A protein surface made largely of helices, with glycines and hydrophobic side chains scattered among carboxylates, poses a mixed chemical problem: a binder must cover the nonpolar atoms closely without stranding the charged groups away from water or a polar partner. The surface studied here belonged to the molybdopterin synthase sulfur carrier subunit from Acidimicrobiales, and the binder was a nanobody.

Target sequence: MPRLLFFAAAREAAGLGAMDVTATTVSEAIGEAVARLPDSFGMVLPSCRVWLNGEPTDGHERCGEADEIAFIPPVSGGSL

Starting nanobody: EVQLVESGGGLVQAGGSLRLSCVASGIIFGFNFLAWYRQPPGNERDWVATITRNSAYAADSVKGRFTVSRDNAKNTLYLQMNSLEPEDTATYYCWDMQHNIWGQGTLVTVSS

Co-folded model of the target and the binder:
Amino acid sequence: MPRLLFFAAAREAAGLGAMDVTATTVSEAIGEAVARLPDSFGMVLPSCRVWLNGEPTDGHERCGEADEIAFIPPVSGGSL
Amino acid sequence: EVQLVESGGGLVQAGGSLRLSCVASGIIFGFNFLAWYRQPPGNERDWVATITRNSAYAADSVKGRFTVSRDNAKNTLYLQMNSLEPEDTATYYCWDMQHNIWGQGTLVTVSS
Repeated sequence: MPRLLFFAAAREAAGLGAMDVTATTVSEAIGEAVARLPDSFGMVLPSCRVWLNGEPTDGHERCGEADEIAFIPPVSGGSL
Repeated sequence: EVQLVESGGGLVQAGGSLRLSCVASGIIFGFNFLAWYRQPPGNERDWVATITRNSAYAADSVKGRFTVSRDNAKNTLYLQMNSLEPEDTATYYCWDMQHNIWGQGTLVTVSS
């Protein structure tokens, strides 16, 4: 199961710091998160940098049980 | 190099329908993650709907009324908006996550 990690404003918008998803690509994992989390997460998402295992991603990559997908906003509480 | 151009906005009475289009030029849309957002007058930009390669999602406030779709042959993203209400009044934007670009927006005004 890929694991999503939420930081700063993304954590506040998601209402939790981490969740597991069943998706097999990064973009599908993000779509699953948008559907399951409060709408406030979808609002913050475009301002976030999305990282797969510590590297920037555009969402096309496959992902699986060992992978971590981090959402890192540029908001004053976040450091990138 | 990449442009997204929204169209299809306008003035419509409550209960009406509109279909928005977002056409990409200079690139081919990725299949992975495309979205519609809207910004009501004087407010923050809100998420409306997302389409991924395999799935489509909509915000609770528009679920059942709005449908996102795409035509990959025409490099176009669509938003079908039915049963429009005054609170749907906003500038609507498309977003391509893969290229991290926004369109310039199309205004939808719903009168009562």

Residues were numbered sequentially along each chain, without an antibody numbering scheme. All structures and outcomes were computed predictions, and none was confirmed by experiment. Each candidate was made from, and compared with, the running best, initially the starting nanobody.

## Candidate 1: Ala59→Asp

Ala59, in the binder's CDR2, only grazed target Asp39. With aspartate in its place, the nanobody was predicted to bind worse. The candidate could not be positioned reliably, but repulsion between neighbouring carboxylates was a plausible cause.

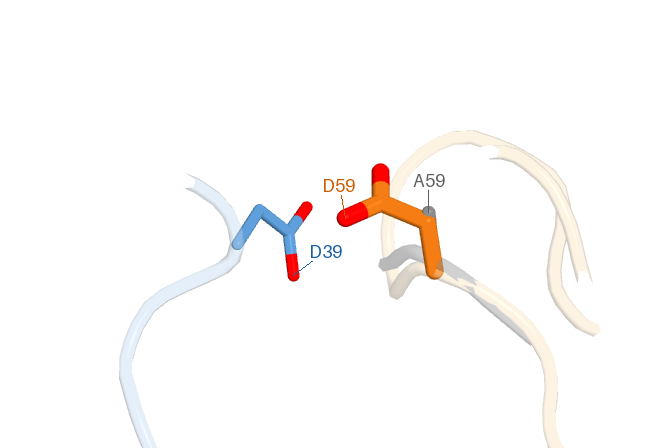
Ala59→Asp overlaid on the earlier pose, with the old side chain in gray, the new one in orange and target Asp39 in blue. Each close-up shows one of several predicted models, with close polar atoms joined by dashes; only those that persist from model to model count as bonds in the text.

## Candidate 2: Tyr57→Ile

Isoleucine replaced the CDR2 residue Tyr57, which lay against Gly31 and Ala35 on a target helix. Predicted binding was worse, and the new contacts were uncertain. Such small residues leave a flat stretch of helix exposed, which a ring probably covered better than a branched chain.

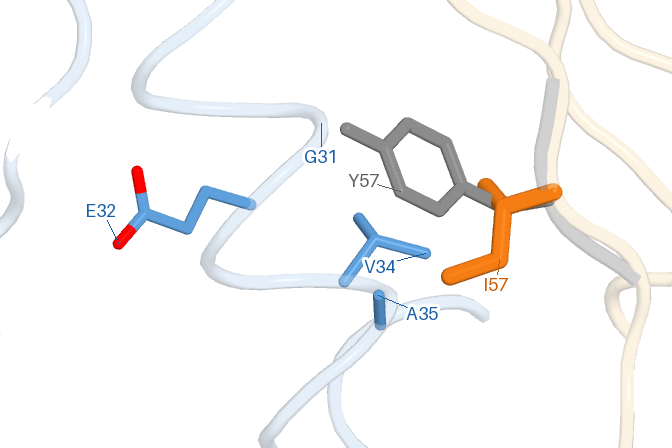
Tyr57→Ile overlaid on the earlier pose, beside target Gly31, Glu32, Val34 and Ala35.

## Candidate 3: Trp95→Lys

In CDR3, Trp95 rested on target Leu45 and Pro46 and was exchanged for lysine. This candidate was predicted to bind worse. No dependable complex emerged, although a narrow, charged side chain seemed a poor substitute for a broad indole on nonpolar surface.

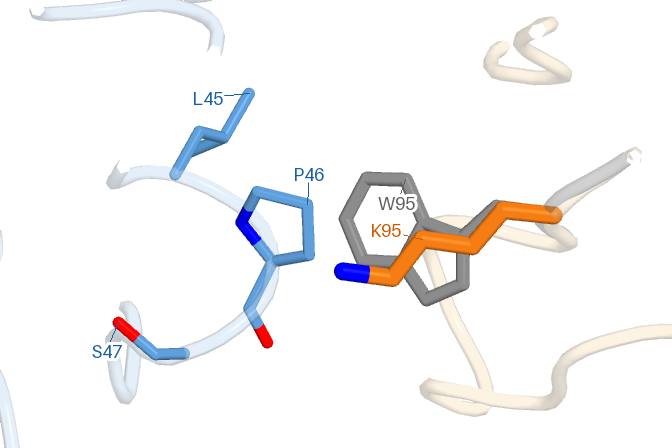
Trp95→Lys superimposed on the earlier pose, near target Leu45, Pro46 and Ser47.

## Candidate 4: Phe33→Met

Methionine took the place of Phe33 in CDR1, which touched target Ser27, Ile30 and Leu45. The prediction was for worse binding, with the geometry unresolved. Since methionine is also hydrophobic, the shape and rigidity of the ring may have mattered.

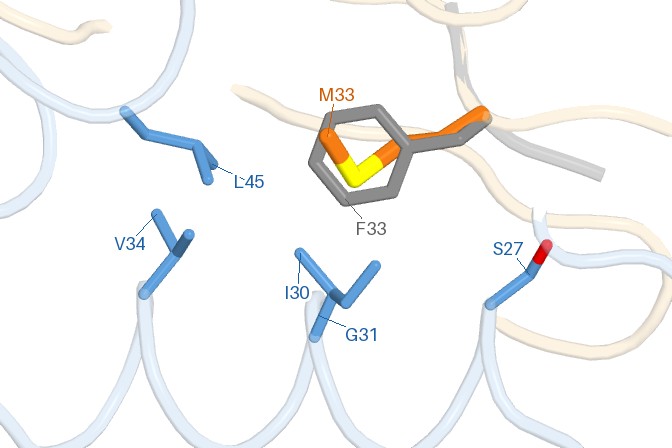
Phe33→Met among target Ser27, Ile30, Gly31, Val34 and Leu45.

## Candidate 5: Phe33→Ser/Trp95→Val/Met97→Asn

Three binder side chains were shortened together. Phe33 had met target Ser27, Ile30 and Leu45, Trp95 had covered Leu45 and Pro46, and Met97 in CDR3 had touched Ile30. The combination was predicted to bind worse and gave no trustworthy structure. Lost hydrophobic contact was the likely reason, though no single replacement could be blamed.

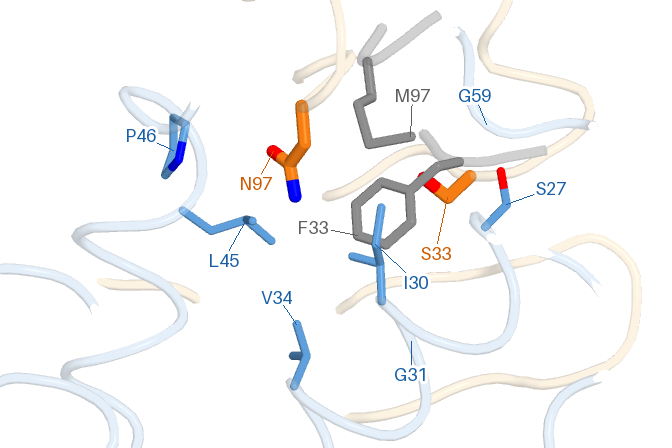
Met97→Asn and Phe33→Ser, with target residues including Ser27, Ile30, Leu45 and Pro46.

## Candidate 6: Tyr57→Glu

The binder's Tyr57, over target Gly31 and Ala35, was changed to glutamate. Binding was predicted to be worse, so the starting nanobody remained the running best. The contacts could not be assigned. Loss of the ring would account for this as it did for isoleucine, and nearby target Glu32 may have added repulsion.

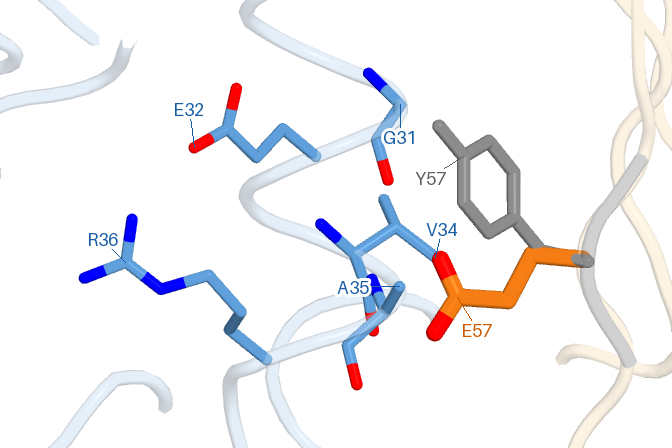
Tyr57→Glu overlaid on the earlier pose, beside target Gly31, Glu32, Val34, Ala35 and Arg36.

## Candidate 7: Asn32→Leu/Arg53→Leu/Asn54→Asp

These replacements spanned CDR1 and CDR2. Binder Asn32 had touched target Ser27 and His60, with a backbone hydrogen bond to Ser27. Binder Arg53 had no persistent partner, while Asn54 leaned on target Glu28 and hydrogen-bonded to it. The candidate was predicted to bind better and became the running best.

Leu32 retained only the His60 contact, but Leu53 and Asp54 both formed backbone hydrogen bonds to Glu28. These bonds may have outweighed the cost of setting Asp54 against a like charge, although the replacements were never tested separately.

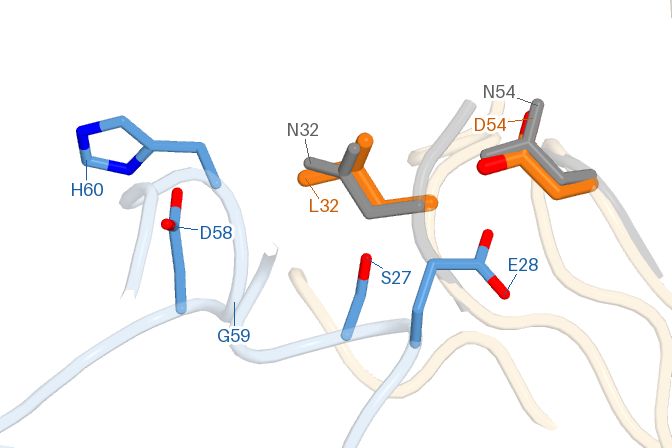
Asn32→Leu and Asn54→Asp, with target Ser27, Glu28, Asp58, Gly59 and His60.

## Candidate 8: Phe29→Lys

Lysine replaced Phe29, a CDR1 residue with no lasting contact to the target. Better binding was predicted, and the replacement was carried forward. Lys29 found no regular partner either, so the contacts did not explain the gain. A longer-range attraction to the acidic target was one possibility.

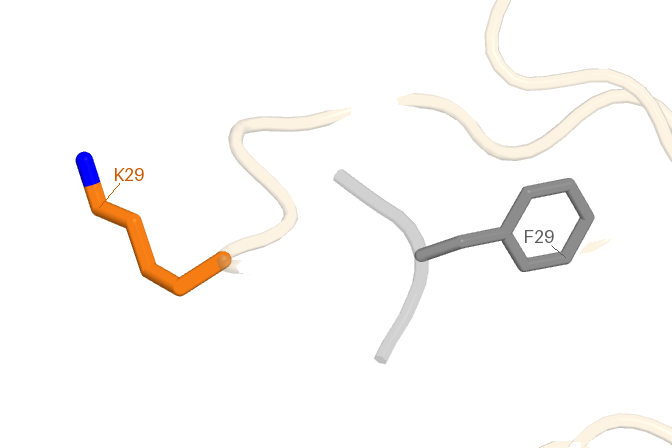
Phe29→Lys, with the earlier binder overlaid on the new pose and no target residue near enough to draw.

## Candidate 9: Phe33→Val

Binder Phe33, which now touched target Gly31 as well as Ser27, Ile30 and Leu45, was changed to valine. The result was predicted to bind worse and was set aside. Val33 reached only Ser27, suggesting that it was too short to span the hydrophobic patch.

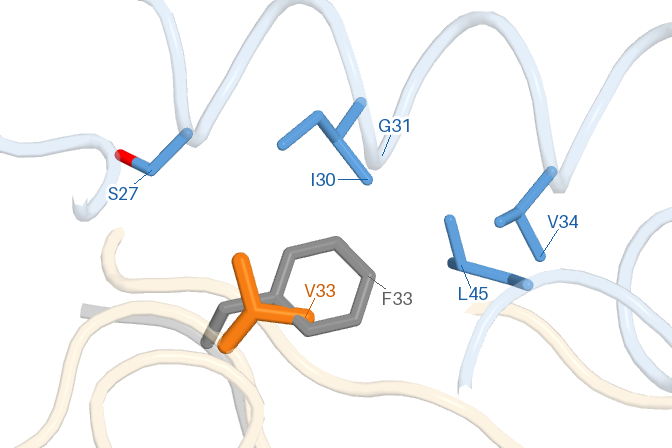
Phe33→Val facing target Ser27, Ile30, Gly31, Val34 and Leu45.

## Candidate 10: Met97→Phe

In CDR3, phenylalanine replaced Met97, which by then contacted target Ser27 and Ile30. Predicted to bind better, this candidate became the running best. Phe97 gave up Ser27, kept Ile30 and extended to target Val50 and Asp58. The larger, stiffer side chain probably filled the space around Ile30 and Val50 more completely.

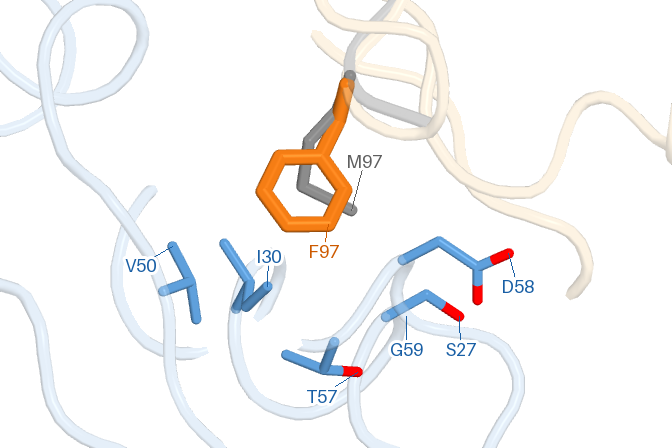
Met97→Phe, with target residues including Ser27, Ile30, Val50 and Asp58.

## Candidate 11: Phe97→Lys

The new Phe97, seated against target Ile30, Val50 and Asp58, was in turn exchanged for lysine. Predicted binding became far worse, and phenylalanine was retained. Lys97 still reached Ile30 and Val50 but formed no salt bridge with Asp58, and binder Gln98 lost its hydrogen bond to that aspartate. An unpaired charge in nonpolar surroundings was probably costly.

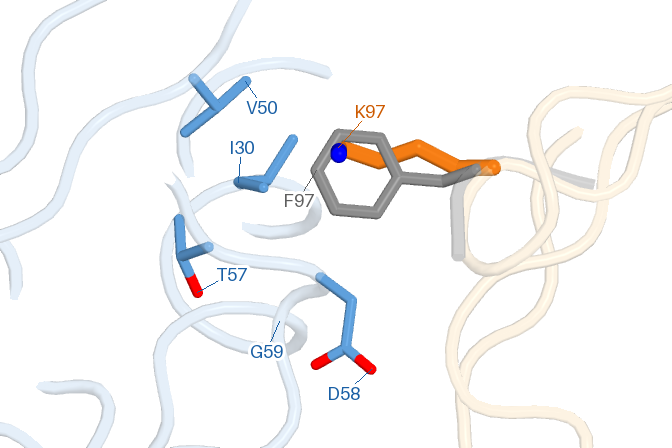
Phe97→Lys near target Ile30, Val50, Thr57, Asp58 and Gly59.

## Candidate 12: Thr52→Val

Valine replaced Thr52 of CDR2, which in the running best touched target Glu28 and hydrogen-bonded to it. The nanobody was predicted to bind far worse, and its placement became uncertain. Valine has nearly the shape of threonine, with a methyl in place of the hydroxyl, which pointed to the lost hydrogen bond as the cause.

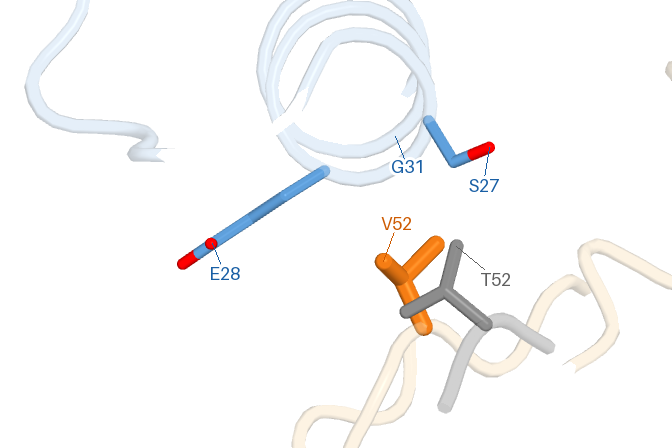
Thr52→Val beside target Ser27, Glu28 and Gly31.

## Candidate 13: Tyr57→Leu

Binder Tyr57, still lying across target Gly31 and Ala35, was changed to leucine. Far worse binding was predicted, without a reliable arrangement of the chains. Taken with isoleucine and glutamate, this suggested a need for the flat aromatic face, although a role for the hydroxyl was not excluded.

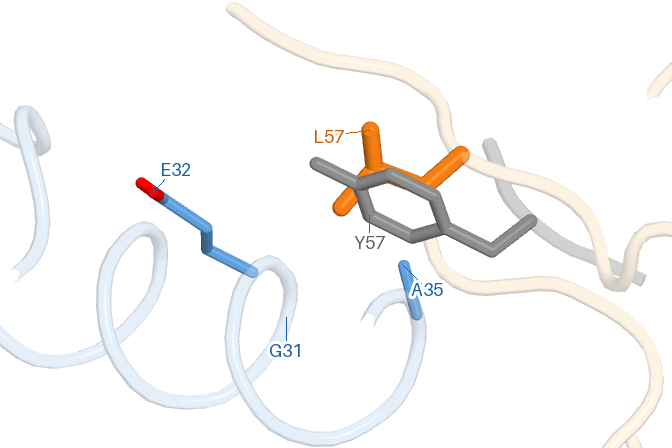
Tyr57→Leu next to target Gly31, Glu32 and Ala35.

## Candidate 14: Trp95→Leu

Leucine was substituted for binder Trp95, the residue covering target Leu45 and Pro46. This candidate was predicted to bind far worse, and its contacts were unresolved. Because an uncharged replacement failed as lysine had, the breadth of the indole appeared to matter beyond hydrophobicity alone.

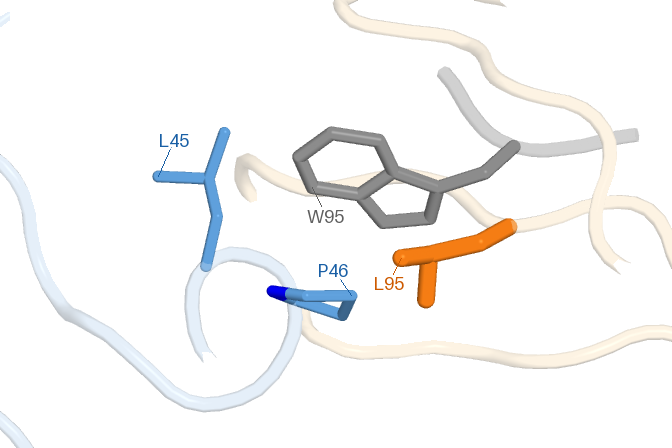
Trp95→Leu opposite target Leu45 and Pro46.

## Candidate 15: Thr52→Ile

Binder Thr52, a hydrogen-bond partner of target Glu28, was changed to isoleucine. The prediction was for far worse binding, with no well-defined complex. Like valine, isoleucine offers no hydroxyl to the carboxylate, and its extra nonpolar bulk apparently did not compensate.

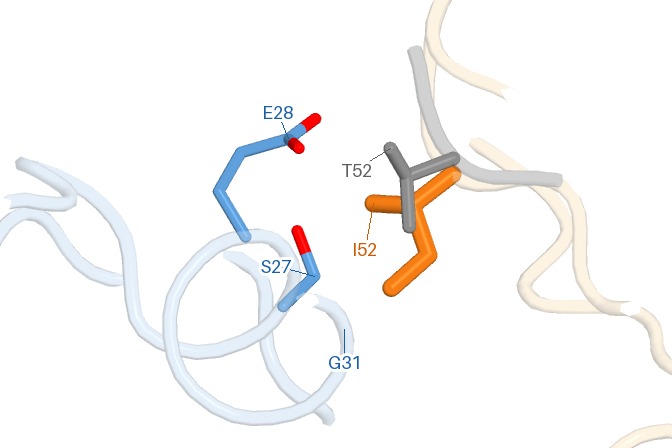
Thr52→Ile superimposed on the earlier pose, near target Ser27, Glu28 and Gly31.

## Candidate 16: Phe33→Tyr

Tyrosine added a hydroxyl to binder Phe33, whose ring lay among target Ser27, Ile30, Gly31 and Leu45. The candidate was predicted to bind far worse, leaving the running best unchanged. No secure structure was obtained, but the hydroxyl may have lacked room or a polar partner. Together with the methionine and valine results, this implied a close fit to an unsubstituted ring.

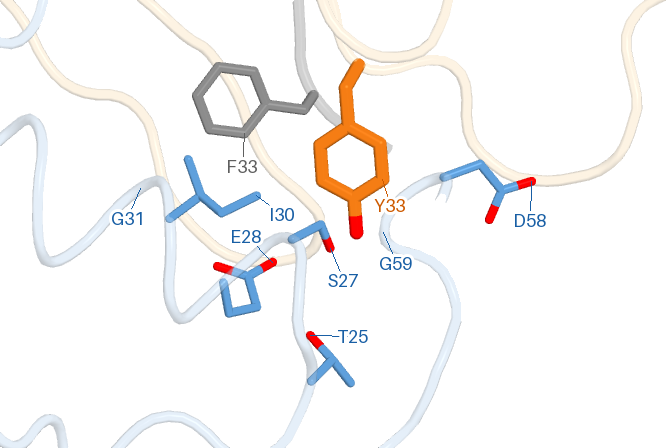
Phe33→Tyr overlaid on the earlier pose, with target residues including Ser27, Ile30, Gly31 and Asp58.

## The resulting design

The best design overall was candidate 10, carrying Phe29→Lys/Asn32→Leu/Arg53→Leu/Asn54→Asp/Met97→Phe. It was predicted to bind far better than the starting nanobody, and its interface was modelled with confidence.

Final sequence: EVQLVESGGGLVQAGGSLRLSCVASGIIKGFLFLAWYRQPPGNERDWVATITLDSAYAADSVKGRFTVSRDNAKNTLYLQMNSLEPEDTATYYCWDFQHNIWGQGTLVTVSS

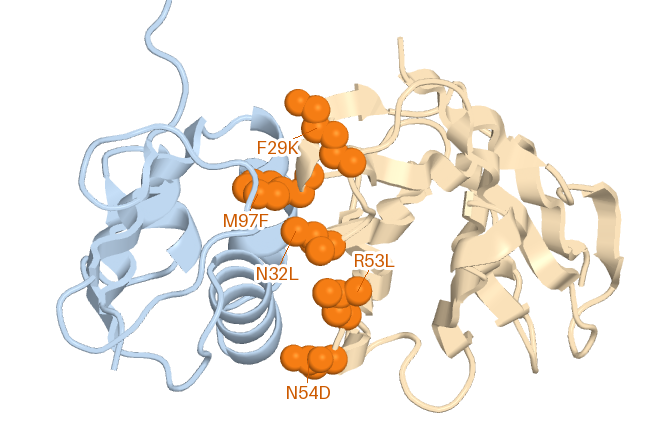
The whole final complex, with the target in pale blue, the binder in pale orange and the side chains that differ from the start as orange spheres.

The predictions favored aromatic side chains over the target's nonpolar surface: binder Phe33 on Ile30 and Leu45, Tyr57 on Gly31 and Ala35, Trp95 on Leu45 and Pro46, and Phe97 on Ile30 and Val50. The framework residues Tyr37, Trp47 and Trp102 extended this cover around target Val34, Gly42 and Pro46, but were never varied. At the acidic residues, the favored design offered hydrogen bonds, with Thr52 and backbone bonds at positions 53 and 54 engaging target Glu28, and Gln98 engaging target Asp58. Away from the interface, lysine was preferred to phenylalanine at binder position 29.

By the same predictions, the replacements to avoid in the binder were aliphatic or charged substitutes for the tested interface rings, a hydroxyl added at position 33 or removed at position 52, and an aspartate at position 59 beside target Asp39.